# Nanobody variants against a universal stress protein from Betaproteobacteria

Target sequence: MYERILVATDGSELSEQAVTSAIDLAILMKAELVAVKVVHHYPTGYFEGSLLLNQMEVTRLQEQADAEAQRVVDKVKEKALAKGVESTKAVVMKSELVSEAIIEAARNFRCDLIVMASHGRRGIKRLLMGSETLHVLTHSHTPVLVLR

Starting nanobody, numbered sequentially along the chain: DVQLVESGGGLVQPGGSLRLSCAASGRTISTYVSGWFRQAPGKEREFVVAIGPGGSWIDAVSLEGRFTISRDNAKNTVYLQINSLRPEDTAVYYCASGRNVGTLFNFKPEDVDYWGQGTLVTVSS

All structures and changes in binding described here were predicted by computation, and none was measured.

## Phe105Tyr

Phe105Tyr, in the binder's CDR3, was predicted to be harmless, and the starting design remained the reference. Phenylalanine had rested against target Val91, Met93, Ala105, Asn108 and Phe109, whereas the more polar tyrosine kept only Phe109. Binder Ile58 gained contact with target Val91, perhaps compensating.

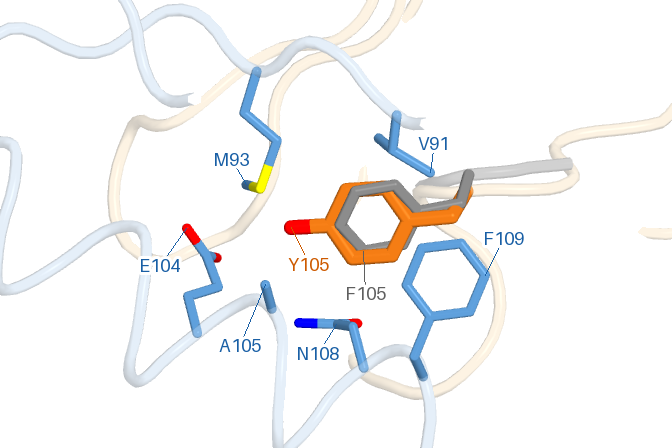
Phe105Tyr near target Val91, Met93 and Phe109, with the old side chain gray, the new one orange and target residues blue. Each close-up shows one of several predicted models, with close polar atoms joined by dashes; the text goes by what most predictions agree on, which may be fewer bonds.

## Asn100Asp

The CDR3 edit Asn100Asp was predicted to be helpful and was carried into a new reference. Asparagine had made no stable contact, but aspartate formed a salt bridge with Arg107 on a target helix. Adding negative charge with little change in size probably accounted for the gain.

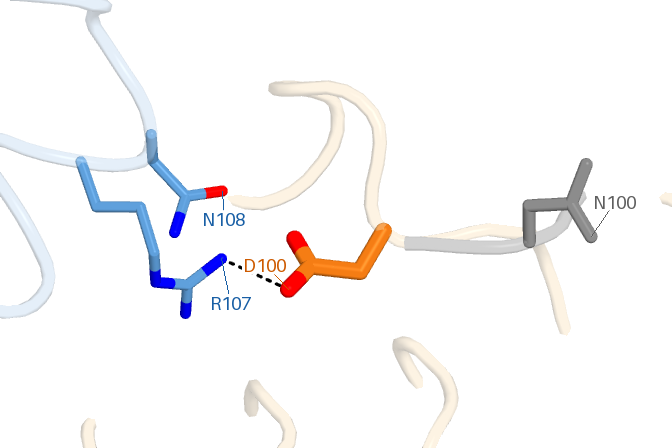
Asn100Asp near target Arg107 and Asn108, with the old binder superposed on the new pose.

## Ile58Val + Phe105Tyr

Together, Ile58Val and Phe105Tyr were predicted to be harmful. In CDR2, the shorter valine only grazed the target strand where isoleucine had leaned on Met93, while binder Tyr105 lay against target Lys89, Val91 and Phe109. Tyrosine alone had been tolerated in the starting design, so suspicion fell on valine or the combination.

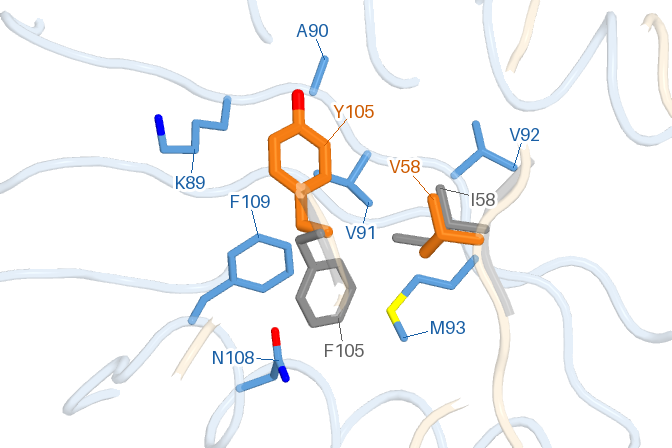
Ile58Val + Phe105Tyr near target Lys89, Val91, Met93 and Phe109.

## Gly54His + Ser56Phe

The CDR2 pair Gly54His + Ser56Phe was predicted to be very harmful, and the variant could not be placed reliably on the target. In the reference, the binder's Gly54 backbone and Ser56 both hydrogen-bonded to target Glu104, and Ser56 also touched target Ala101. Either ring may have crowded this helix.

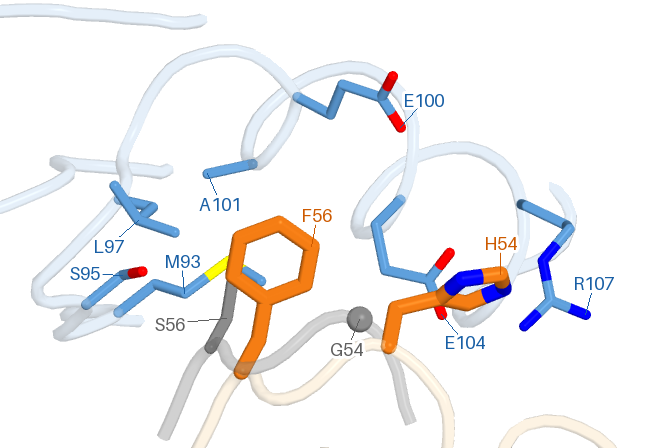
Gly54His + Ser56Phe near target Ala101 and Glu104.

## Asp100Gly

Asp100Gly was predicted to be harmful. The salt bridge to target Arg107 disappeared, and glycine merely brushed target Asn108, supporting the inference that the carboxylate had produced the earlier gain.

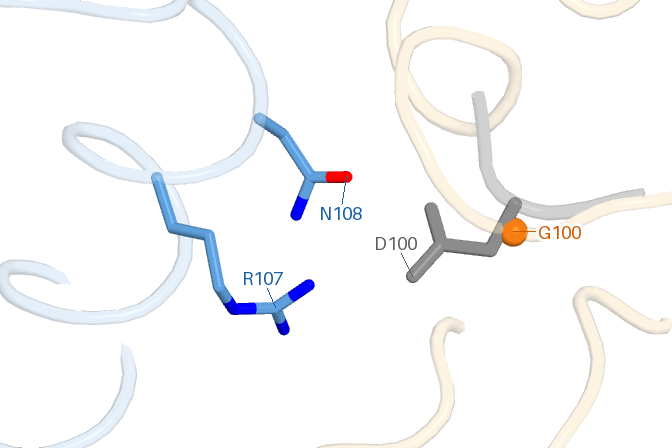
Asp100Gly near target Arg107 and Asn108.

## Ser56Arg

On its own, Ser56Arg was predicted to be severely harmful, leaving no dependable binding arrangement. Although arginine could in principle pair with target Glu104, the space that serine occupied against target Ala101 was probably too small for it.

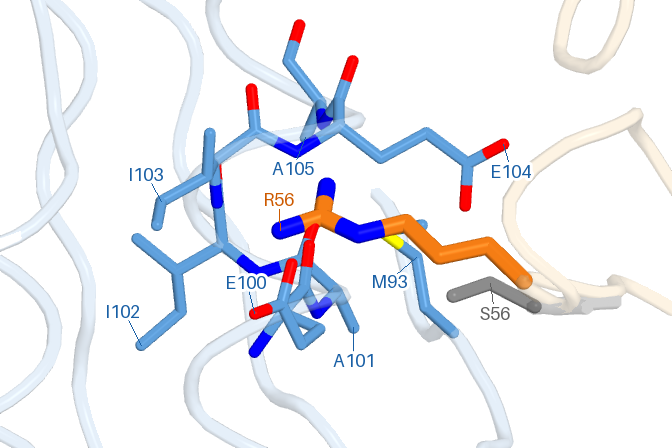
Ser56Arg superposed on the reference pose, near target Ala101 and Glu104.

## Ile58Ser + Phe105Leu

Combining Ile58Ser with Phe105Leu was predicted to be very harmful, and the modelled complex became unreliable. Both original side chains had contacted target Met93. Shrinking both, and making one polar, may have left too little nonpolar cover over that strand.

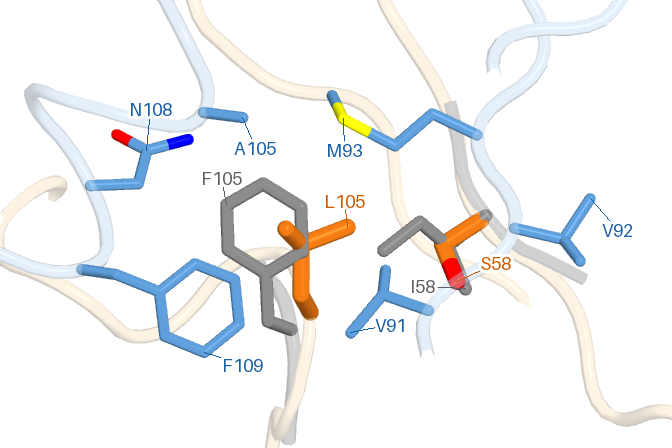
Ile58Ser + Phe105Leu near target Val91, Met93 and Phe109.

## Gly55Tyr

Gly55Tyr, in CDR2, was predicted to be strongly harmful, with no credible placement of the binder. Glycine had only skimmed target Lys94 and Glu104, so lost contacts explained little. The loop may have needed glycine's small size or backbone freedom.

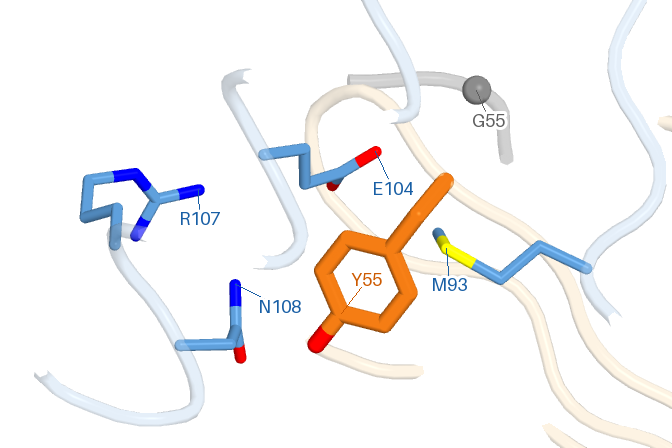
Gly55Tyr superposed on the reference pose, near target Met93 and Glu104.

## Asp59His + Asp100Thr

The variant carrying Asp59His and Asp100Thr was predicted to be very harmful, and its position on the target was uncertain. Binder Asp59 in CDR2 had formed a salt bridge with target Lys94, despite the nearby negative charge of target Asp66, and binder Asp100 had paired with target Arg107. Losing both acids plausibly explained the result, though their shares were not separated.

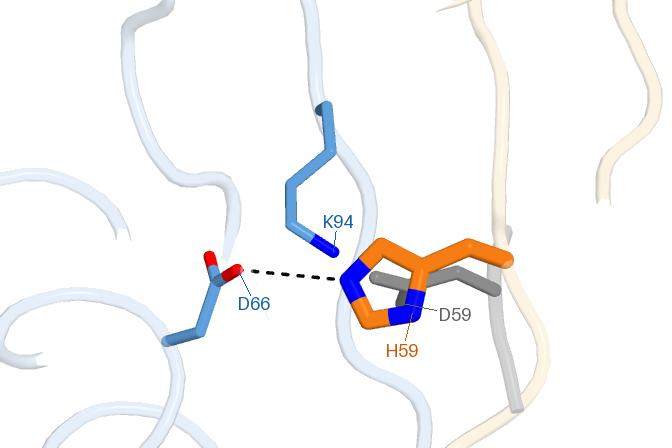
Asp59His near target Asp66 and Lys94.

## Ser56Lys + Phe105Arg

Ser56Lys + Phe105Arg was predicted to be severely harmful and yielded no trustworthy complex. Long, positive side chains replaced both the serine bonded to target Glu104 and the ring on the largely nonpolar patch around target Met93. Lysine may have been too large, as inferred for arginine at 56, but was not isolated.

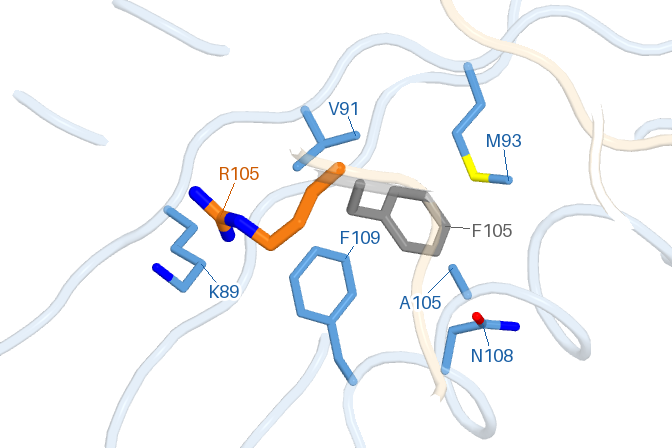
Phe105Arg superposed on the reference pose, near target Val91, Met93 and Phe109.

## Gly52Ser

The CDR2 edit Gly52Ser was predicted to be harmless and was not retained. Serine hydrogen-bonded to target Glu104, which glycine had scarcely reached. However, binder Gly54 lost its bond to that glutamate and binder Trp57 lost contact with target Ser95, so the changes apparently cancelled.

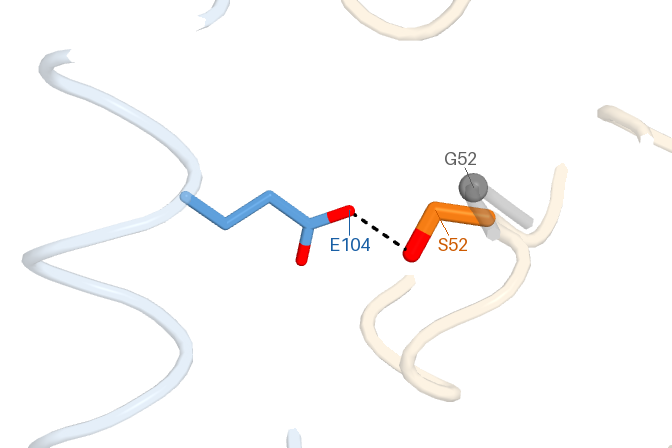
Gly52Ser near target Glu104.

## Trp57Leu

Trp57Leu, also in CDR2, was predicted to be very harmful, with no well-defined binding mode. Tryptophan had lain across target His41, Lys94 and Ser95 and made a backbone-to-backbone hydrogen bond with Lys94. Leucine could still offer that backbone bond, which suggested that the broad ring itself mattered.

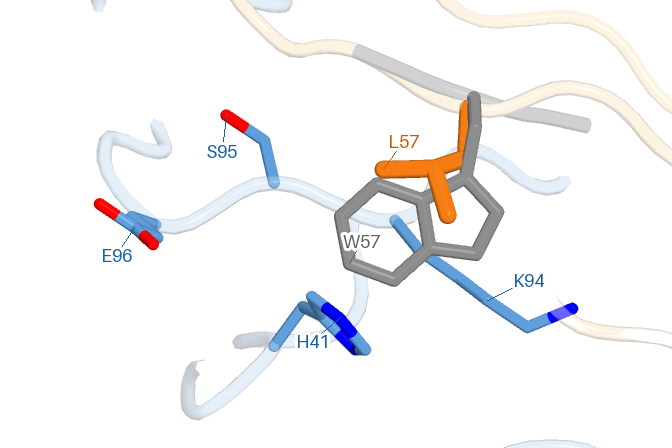
Trp57Leu near target His41, Lys94 and Ser95.

## Leu104Ile + Phe105Arg

The adjacent CDR3 edits Leu104Ile and Phe105Arg were predicted to be harmful. Binder residue 104 traded faint contacts with target Glu104 and Asn108 for a faint one with target Phe109, the only partner that arginine kept from phenylalanine. Charge may have suited this patch poorly, although neither edit was tested alone.

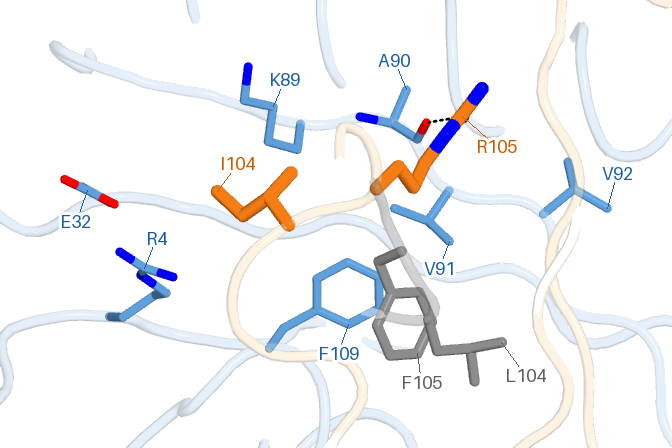
Leu104Ile + Phe105Arg near target Lys89, Val91 and Phe109.

## Gly55Pro + Gly98Arg

Pairing Gly55Pro with Gly98Arg was predicted to be strongly harmful, and no reliable placement emerged. Binder Gly55 had made only marginal contacts and Gly98 in CDR3 no lasting ones, so contacts did not explain the outcome. Either edit could have distorted its loop.

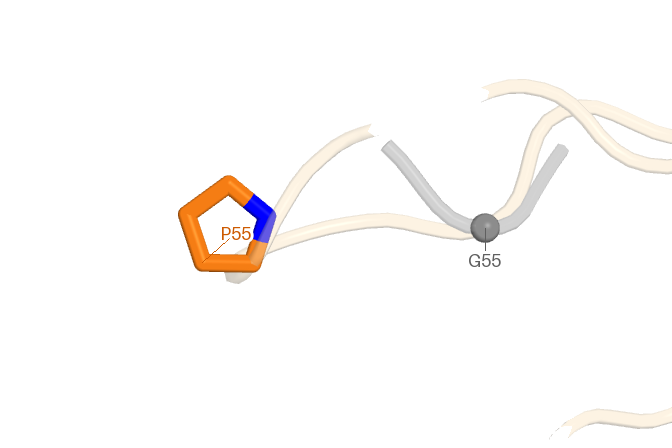
Gly55Pro superposed on the reference pose, with no target residue close enough to be drawn.

## Ser56Arg + Phe105Tyr

Ser56Arg + Phe105Tyr was predicted to be very harmful, again leaving the complex poorly defined. Arginine alone had done the same, so replacing the serine beside target Ala101 and Glu104 was probably sufficient. Tyrosine offered no rescue.

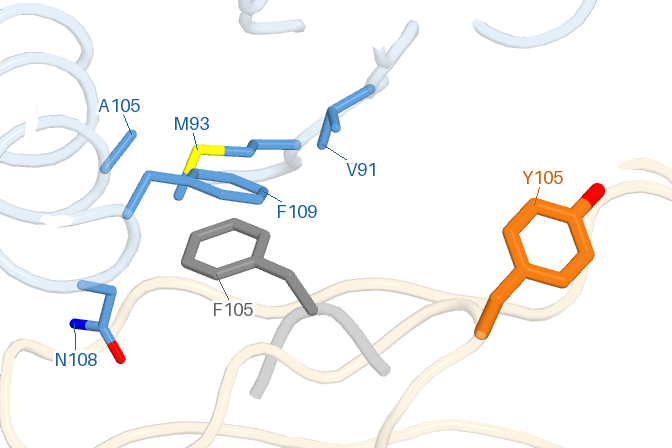
Phe105Tyr superposed on the reference pose, near target Val91, Met93 and Phe109.

## Ser56Tyr

Ser56Tyr was predicted to be severely harmful and gave no convincing binding arrangement. Tyrosine retained a hydroxyl, but on a ring that presumably held it too far out to reproduce serine's bond to target Glu104. Bulk was the feature common to every replacement tried here.

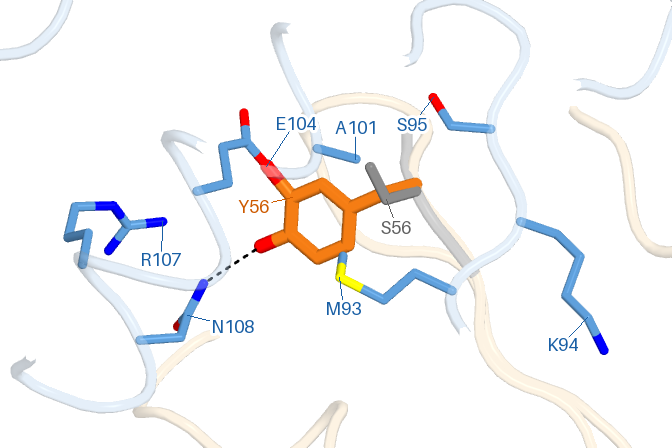
Ser56Tyr near target Ala101 and Glu104.

## Gly102His

In CDR3, Gly102His was predicted to be harmless, and the reference was unchanged. Glycine had just grazed target Asn108, whereas histidine contacted Asn108 and Arg110 and hydrogen-bonded to both, using its backbone for Asn108. Binder Asp100 lost its salt bridge with target Arg107, which may have offset these gains.

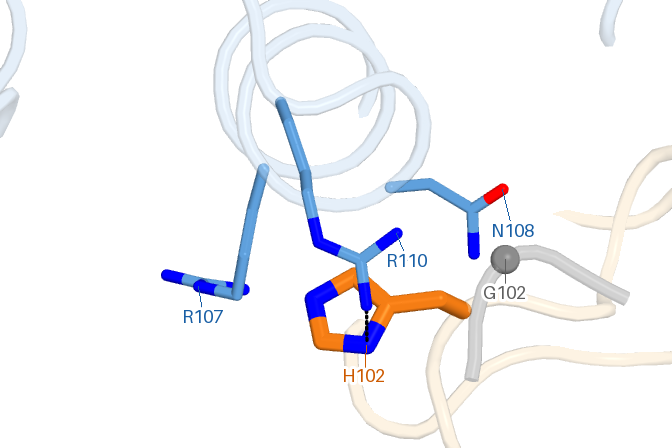
Gly102His near target Arg107, Asn108 and Arg110.

## Pro53Arg + Phe105Gly

Pro53Arg + Phe105Gly was predicted to be helpful, and this variant became the reference. In CDR2, proline had hardly reached target Glu104, while arginine bonded to it through the backbone, despite lying near the positive target Arg107. Unlike proline, arginine has a backbone NH to donate. Binder Gly105 gave up nearly all of phenylalanine's packing, and binder Ile58 gained contact with target Val91. The new hydrogen bond may have helped, but neither edit was isolated.

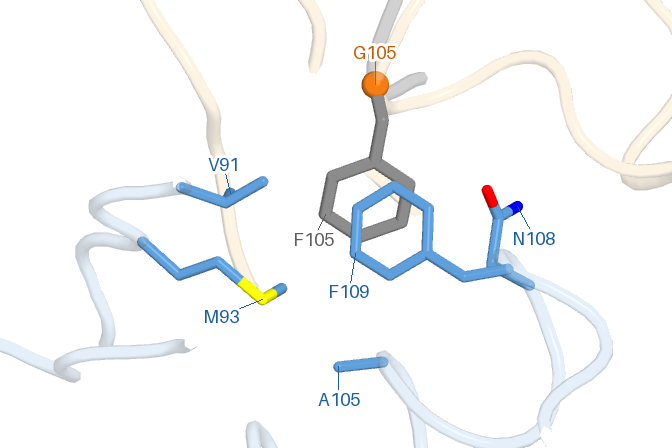
Phe105Gly near target Val91, Met93 and Phe109.

## The resulting design

The best design carried Pro53Arg + Asn100Asp + Phe105Gly. Its predicted binding was far better than that of the start, with moderate confidence in the interface.

Final sequence: DVQLVESGGGLVQPGGSLRLSCAASGRTISTYVSGWFRQAPGKEREFVVAIGRGGSWIDAVSLEGRFTISRDNAKNTVYLQINSLRPEDTAVYYCASGRDVGTLGNFKPEDVDYWGQGTLVTVSS

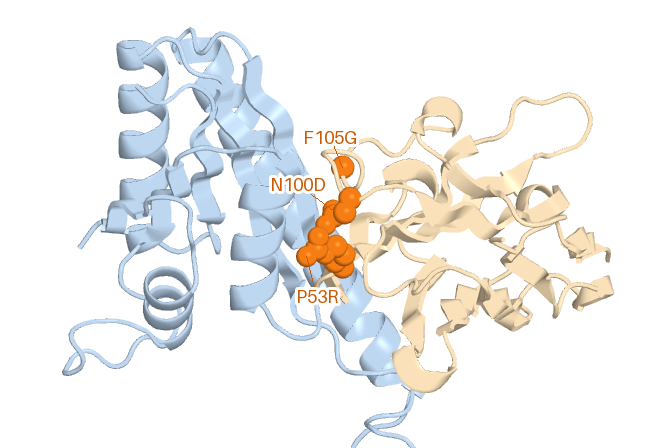
The whole final complex, with the target pale blue, the binder pale orange and side chains that differ from the start as orange spheres.

## What the predictions favored

CDR2 carried much of the modelled interface. Target Glu104 took hydrogen bonds from the backbones of binder Arg53, Gly54 and Ser56 and from the serine side chain. The predictions favored a small polar residue at binder position 56, glycine at 55, tryptophan at 57 against target His41, Lys94 and Ser95, and probably isoleucine at 58 over target Val91 and Met93.

Acidic side chains suited the target's positive charges. Binder Asp100 paired with target Arg107 and was the only isolated improvement, while binder Asp59 paired with target Lys94. The backbones of binder Gly102 and Leu104 also bonded to target Asn108. A ring at binder position 105 was dispensable, at least alongside Arg53.

The predictions disfavored bulk at binder positions 55 and 56, a smaller side chain at 57, and removal of the acid at 100. New hydrogen bonds brought no net gain when they came at the expense of existing contacts.